# Changing a nanobody's interface with a bacterial HPt domain protein

The target was a bacterial protein containing a histidine-containing phosphotransfer (HPt) domain.

Target sequence: MTDRFRQERIKNYLLNQFNLPAEQIETMIPGFITSLADHLAKLEEAFHGGDLEKLGRAGHTIKGALLNLGLHECADLAYEIEKKGKKQQGDSELERLFVTLRDTLQPYLQ

Starting nanobody, numbered sequentially along its chain: QVQLQESGGGLVQPGGSLRLSCAASGYTFDDASMNWVRQAPGEGREWVSGIFLVFDVTYYADSVKGRFTIARDNVKNTLYLLMDSLKSDDTAVYYCARADGFTPPGGPYDYWGQGTQVTVSS

Predicted structure:
Amino acid sequence: MTDRFRQERIKNYLLNQFNLPAEQIETMIPGFITSLADHLAKLEEAFHGGDLEKLGRAGHTIKGALLNLGLHECADLAYEIEKKGKKQQGDSELERLFVTLRDTLQPYLQ
Amino acid sequence: QVQLQESGGGLVQPGGSLRLSCAASGYTFDDASMNWVRQAPGEGREWVSGIFLVFDVTYYADSVKGRFTIARDNVKNTLYLLMDSLKSDDTAVYYCARADGFTPPGGPYDYWGQGTQVTVSS
């Protein structure tokens, strides 16, 4: 089931940031969710592939997307992943950061 | 560094169509937004449409929704505004504007083009 309460958080953030009718903001939400899911999939691919440079770039991209949607705690996790990737630090802390980000985001993507 | 150049404006009759282009050069960020803003004679700037590049999500001012379409071509690094069902109230200089990161309608914007004139007249 798509988590309506989680998508409502994104909608309310955007309503506070945009001077647009709520109806239009609501029509934008599916595109945001689809794109966010794509970015997470690319991050996961880079993580499992062990390509730390690609992981750093994917971390940077999803961080930007999360900030735009007001998901600042998730963006902080993405930033730590970005830094690990850029520093070539493929350690157990990186795995923990990735698992935490994925699990935190899943309710938004359902 | 980022440079924006609009083109495609002109004179058109009410009900007509135009396609505006904004050629971008220089550095771009994934989290940028691209926007069309217009200014009619003697009036302030009015935000028309925007796109979040990272999401490929588009949005429109009420006054143009259903008539205008914002689009982009990543290969050509070009933003478009397809304008259908033009009205005399659409007469304005149209500007392409870019914000690095999230920016609400109306700005502020970090980079501006020089503008292209659209005139809708019988």

All structures and binding outcomes described here were predicted by computer, and none was measured in a laboratory.

## D31Y and F52A

The first mutant changed the nanobody's Asp31, in CDR1, which lay against target Gly64, and Phe52, in CDR2, whose ring met target Phe18 and Phe32.

Predicted binding was reduced, so the starting nanobody remained the working design. The model could not place the mutant reliably. Alanine may have left a gap beside the target's aromatic rings, or tyrosine may have crowded the helix at Gly64.

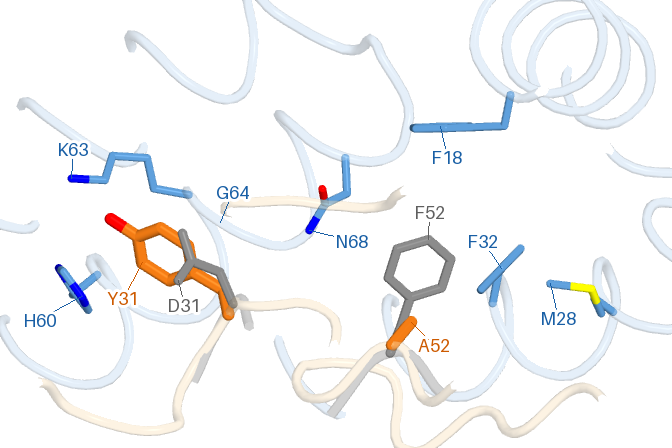
D31Y and F52A near target Phe18, Phe32 and Gly64, with old side chains gray, new ones orange and target residues blue. Dashes in these pictures mark polar contacts in a single prediction; some don't hold up in repeat predictions, and the text doesn't count them.

## V54L and T103V

Val54, in CDR2, touched target His39 and Ala65, and its backbone hydrogen-bonded to Ser35 and His39. Thr103, in CDR3, had no consistent contact.

Computed binding went up, and both changes entered the working design. Leu54 kept the backbone bonds and rested on target Gly64 and Ala65, whose small size probably left room for a longer side chain. Val103 made no lasting contact. Elsewhere, the nanobody's Asp31 gained a hydrogen bond to target Asn68, while its Phe52 and Phe102 reached target Met28 and Phe32, respectively.

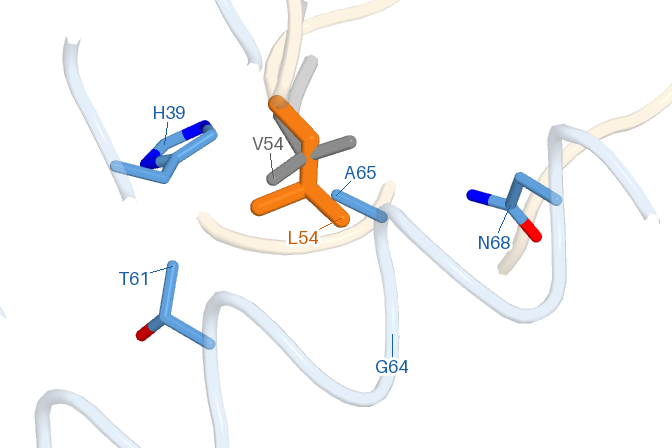
V54L beside target His39, Gly64 and Ala65.

## F55K and Y59A

Both changes fell in CDR2. Phe55 sat among target Phe32, Ser35, Ala65, Asn68 and Leu69, and Tyr59 leaned on target Met28.

This mutant was a far poorer predicted binder and was set aside. No dependable bound arrangement emerged. Burying lysine's charge in a largely nonpolar site would probably be costly, and alanine offered little to replace the tyrosine ring.

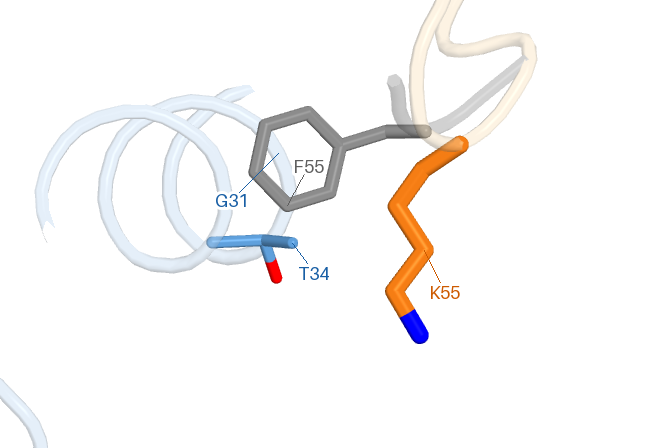
F55K near target Gly31 and Thr34, with the old binder laid onto the new pose.

## F55S and V57Y

Here the nanobody's Phe55, lodged between target Phe32 and Leu69, changed along with its CDR2 neighbour Val57, which touched target Met28, Gly31 and Phe32.

Computed binding went down sharply, leaving the working design as it was. The mutant's position was uncertain. Serine was probably too small and polar to replace phenylalanine, while tyrosine may not have fitted against the target helix.

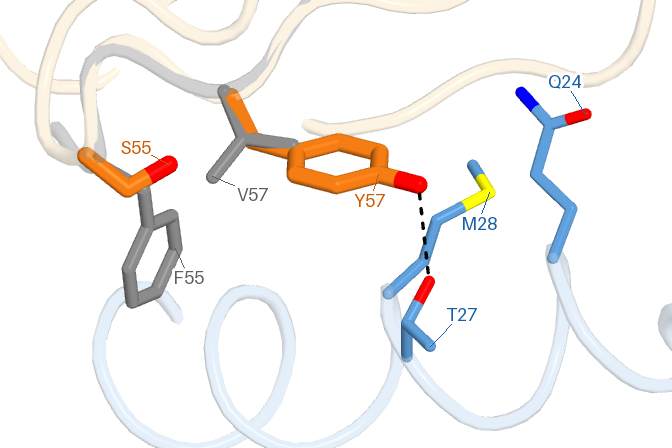
F55S and V57Y near target Gln24, Thr27 and Met28, with the old binder superimposed on the new pose.

## D31N and F102M

The nanobody's Asp31 hydrogen-bonded to target Asn68, and Phe102, in CDR3, contacted target Leu14, Phe18, Phe32 and Asn68.

The mutant was predicted to bind much more tightly and became the working design. Asn31 kept the hydrogen bond, and Met102 kept the ring's partners except Leu14. The nanobody's Phe52 also reached target Leu20, and its Tyr59 reached target Pro21. Flexible methionine may have let the surfaces settle together, and neutral asparagine may have shed water more easily than aspartate, but their contributions could not be separated.

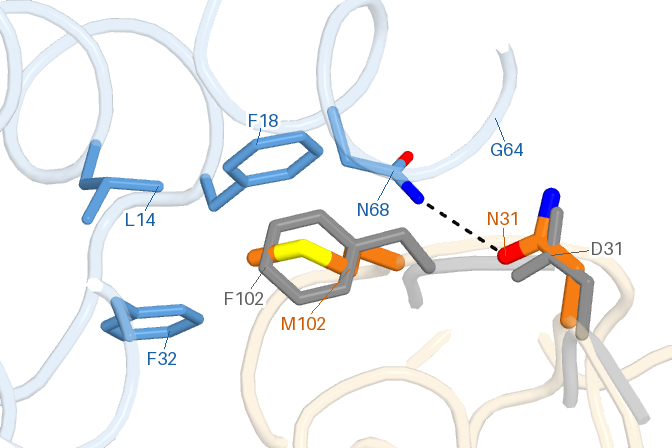
F102M and D31N with target Phe18, Phe32 and Asn68.

## P104I and P105Q

These changes replaced adjacent CDR3 prolines. Pro104 lay on target Phe18, and Pro105 on target Pro21.

Predicted binding was greatly reduced, and neither change was kept. Ile104 touched target Phe18 and Leu20, and Gln105 touched target Asn19. The nanobody's Phe52 traded target Leu20 for Phe18, and its Tyr59 lost target Pro21. These shifts hardly explained so large a drop. Because proline restricts the backbone, losing both may have loosened the loop.

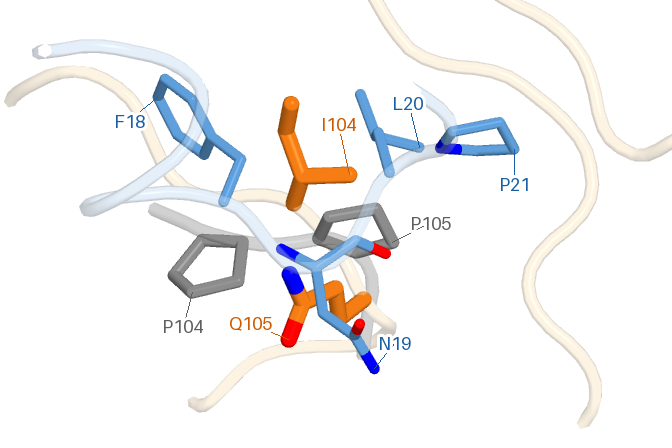
P105Q and P104I along target Phe18, Asn19, Leu20 and Pro21.

## F29S and P104N

Phe29, in CDR1, had no regular partner on the target, while the nanobody's Pro104 rested against target Phe18.

Predicted binding was improved, and both changes were carried forward. Asn104 lay against target Phe18 and Asn19 and hydrogen-bonded to the backbone of Gln17 and Asn19. Ser29 formed no persistent contact, and the nanobody's Phe52 and Tyr59 lost target Leu20 and Pro21, respectively. An amide plausibly suited this spot, where a target helix ended and could offer free backbone groups, although an indirect effect of Ser29 remained possible.

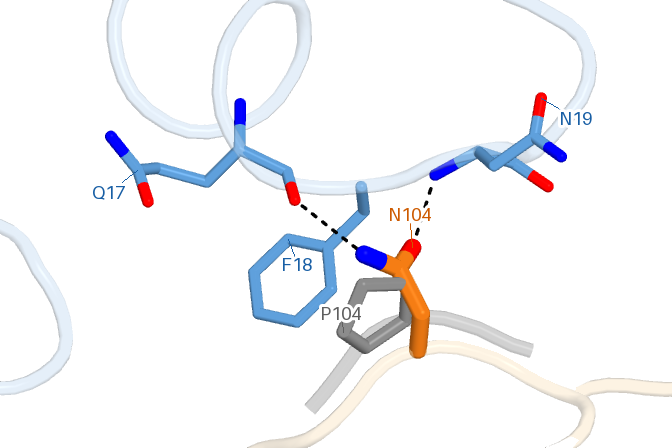
P104N beside target Gln17, Phe18 and Asn19.

## L54Y and P105L

The nanobody's Leu54 covered target Gly64 and Ala65 and bonded through its backbone to Ser35 and His39. Its Pro105 now touched target Leu20.

By the model, this mutant was much less likely to bind, and it was dropped. Tyr54 lost the Ser35 bond, and Leu105 met target Met28 instead of Leu20. The nanobody's Val57 lost target Met28, its Tyr59 lost Leu20, and the backbone of framework Tyr60 lost a hydrogen bond to target Gln24. Such scattered losses suggested that added bulk had displaced CDR2.

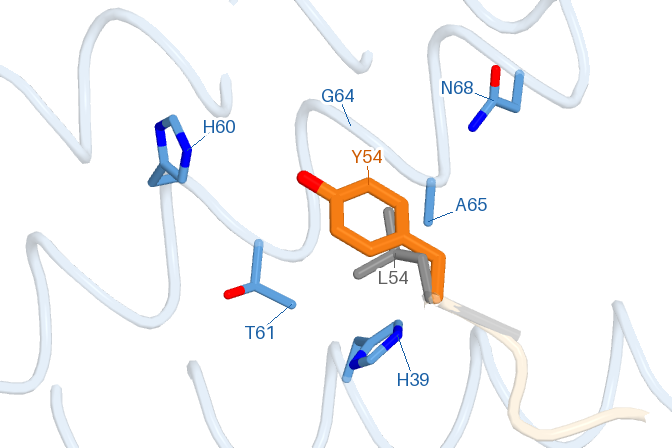
L54Y near target His39, Gly64 and Ala65.

## F55D and Y59W

In the working design, Phe55 still occupied the site around target Phe32, Ala65 and Leu69, and Tyr59 spanned target Leu20 and Met28.

Computed binding fell steeply, and the changes were discarded. The model found no convincing complex. As with lysine and serine, aspartate probably could not replace a buried hydrophobic ring, though tryptophan's size may also have mattered.

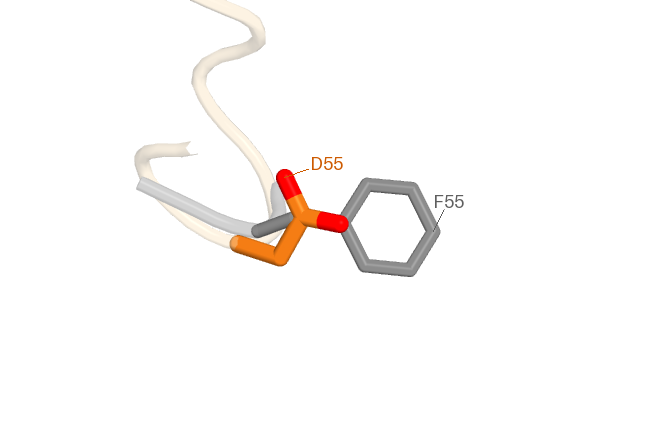
F55D with the old binder laid onto the new pose and no target residue close enough to draw.

## F52M and Y59L

The nanobody's Phe52 contacted target Phe18, Met28 and Phe32, and its Tyr59 contacted target Leu20 and Met28.

The mutant was predicted to bind more weakly, so both rings stayed. Leu59 retained the tyrosine's partners, but Met52 lost Phe18, as did the nanobody's Asn104. The backbone bond to target Ser35 passed from Leu54 to Phe55, and Tyr60 lost its bond to target Gln24. Hydrophobicity alone seemed insufficient, and flat rings may have fitted this surface better.

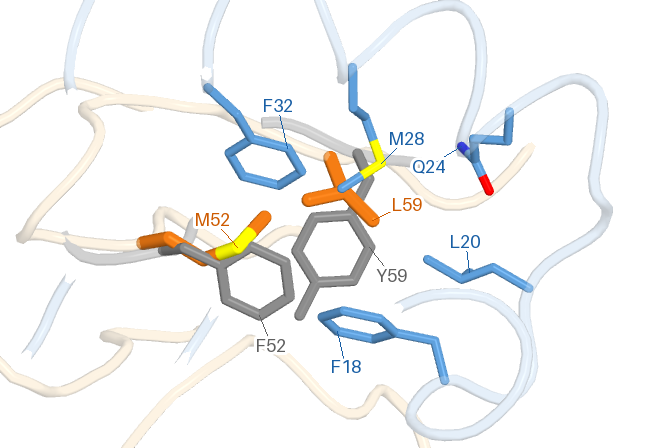
Y59L and F52M with target Phe18, Leu20, Met28 and Phe32.

## L54I and M102F

This mutant altered the branching of the nanobody's Leu54, over target Gly64 and Ala65, and restored phenylalanine in place of Met102, which touched target Phe18, Phe32 and Asn68.

It was a poorer predicted binder and was not adopted. Ile54 kept leucine's contacts and added target Thr61. Phe102 touched target Leu14 and Phe18 and made a backbone bond to Asn68, but missed Phe32. The nanobody's Tyr59 gained target Phe18, while its Phe52 lost Met28. These mixed shifts gave no clear explanation, although the outcome agreed with the earlier gain involving methionine.

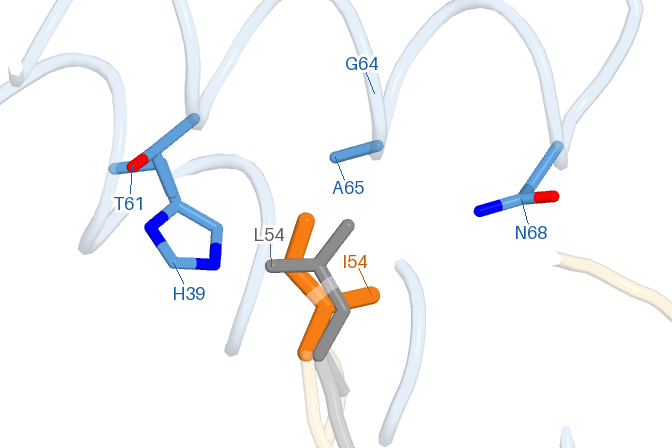
L54I beside target Thr61, Gly64 and Ala65.

## V57L and Y59R

The nanobody's Val57 fitted against target Met28, Gly31 and Phe32, close to where its Tyr59 covered target Leu20 and Met28.

Predicted binding was strongly reduced, and the working design stood. The new contacts could not be assigned with confidence. Leucine may have been too long for the space at Gly31, and charged arginine was probably ill suited to the tyrosine's nonpolar partners.

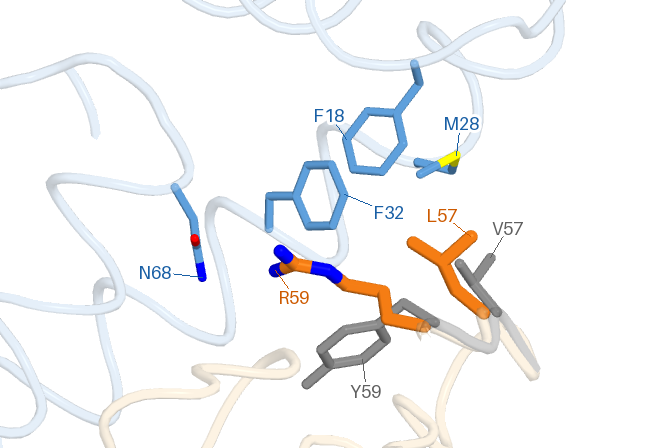
V57L and Y59R near target Phe18, Met28 and Phe32, with the old binder overlaid on the new pose.

## F52R and M102Q

Phe52 and Met102 converged from CDR2 and CDR3 on target Phe18 and Phe32.

The model made this mutant far less likely to bind, and it was rejected. It had no well-defined placement. Arginine and glutamine both interact favorably with water, and the target's phenyl rings probably offered too little in exchange for burying them.

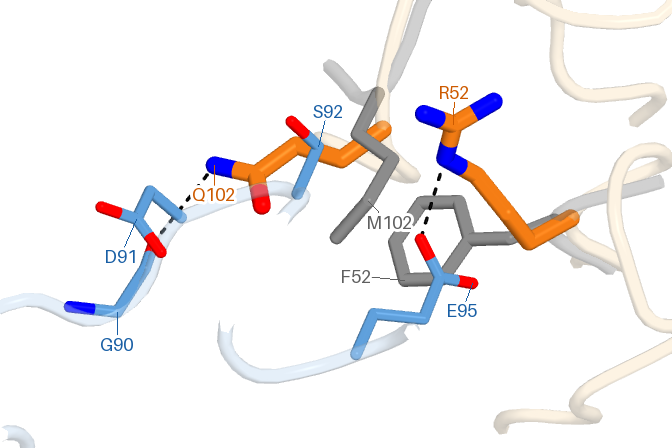
M102Q and F52R near target Asp91, Ser92 and Glu95, with the old binder laid onto the new pose.

## L54H and Y59L

Histidine replaced the nanobody's Leu54, next to target Gly64 and Ala65, and leucine again replaced Tyr59, next to target Leu20 and Met28.

Computed binding went down markedly, and neither change was retained. The bound geometry was unresolved. Y59L had appeared in a milder loss alongside F52M, which hinted that polar histidine suited position 54 poorly, without isolating its effect.

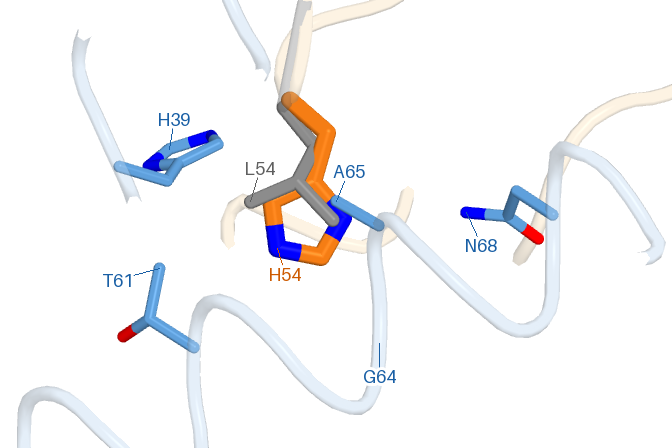
L54H with target His39, Gly64 and Ala65.

## V57E and Y59F

These changes put a carboxylate at the nanobody's Val57, which faced target Met28, Gly31 and Phe32, and removed the hydroxyl from Tyr59, which faced target Leu20 and Met28.

The mutant was predicted to bind far more weakly and went no further. No trustworthy interface was obtained. Since phenylalanine preserved the ring, glutamate's charge against a nonpolar surface seemed the likelier cause.

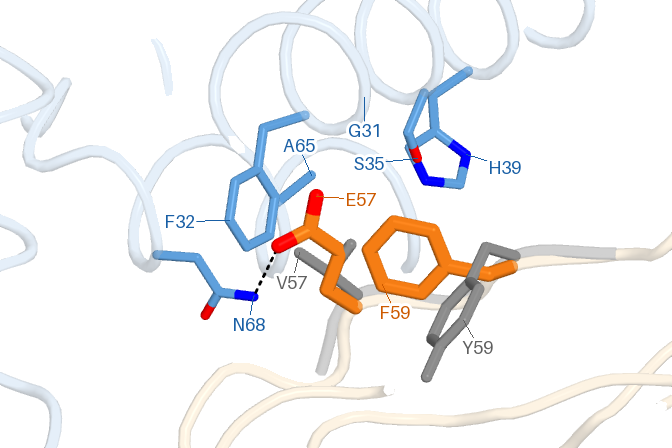
V57E and Y59F near target Gly31, Phe32 and Ser35, with the old binder superimposed on the new pose.

## Y59D and G101K

The nanobody's Tyr59 lay across target Leu20 and Met28, whereas Gly101, in CDR3, only grazed target Asn68.

The result was a much poorer predicted binder, and the working design was kept. Asp59 hydrogen-bonded to target Gln24 but gave up the nonpolar contacts, and neighbouring Tyr60 lost its own bond to Gln24. Lys101 found no stable partner. The new bond apparently could not repay the lost packing, and replacing glycine may also have strained CDR3.

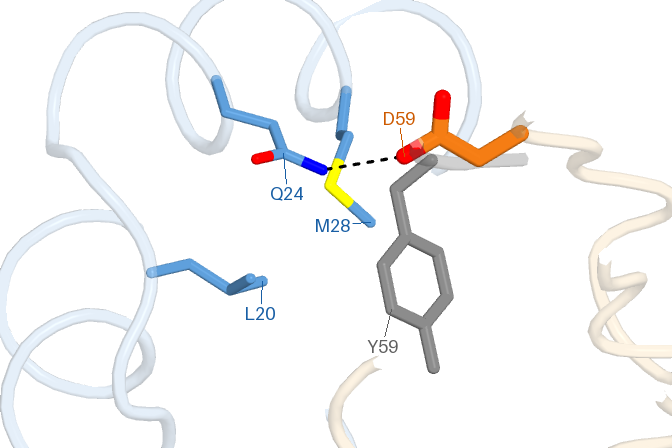
Y59D beside target Leu20, Gln24 and Met28.

## The design carrying F29S, D31N, V54L, F102M, T103V and P104N

The best design overall combined these six changes. It was predicted to bind far more tightly than the starting nanobody, and its interface was modelled with confidence.

Final sequence: QVQLQESGGGLVQPGGSLRLSCAASGYTSDNASMNWVRQAPGEGREWVSGIFLLFDVTYYADSVKGRFTIARDNVKNTLYLLMDSLKSDDTAVYYCARADGMVNPGGPYDYWGQGTQVTVSS

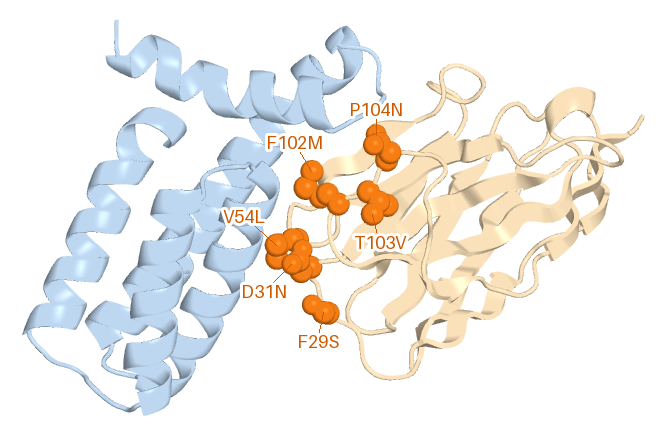
The whole final complex, with the target pale blue, the binder pale orange and side chains that differ from the start as orange spheres.

## What this target wanted from a binder

The predictions favored a hydrophobic CDR2 face, with Phe52 and Phe55 around target Phe32, compact Val57 at target Gly31, Tyr59 over target Leu20 and Met28, and Leu54 over target Gly64 and Ala65. In CDR3, they favored flexible Met102 against the target's aromatic rings and rigid Pro105 beside target Leu20.

Around this core, the better predicted binders used neutral amides: Asn31 for target Asn68, and Asn104 for the target backbone at Gln17 and Asn19. The nanobody's own backbone supplied hydrogen bonds to target Gln24, Ser35 and His39.

Because changes always came in pairs, each preference remained an inference. Taken together, the predictions favored avoiding charged or strongly polar side chains in the core, large rings at nanobody positions 54 and 57, and the loss of its Pro105 or its aromatic residues at 52, 55 and 59.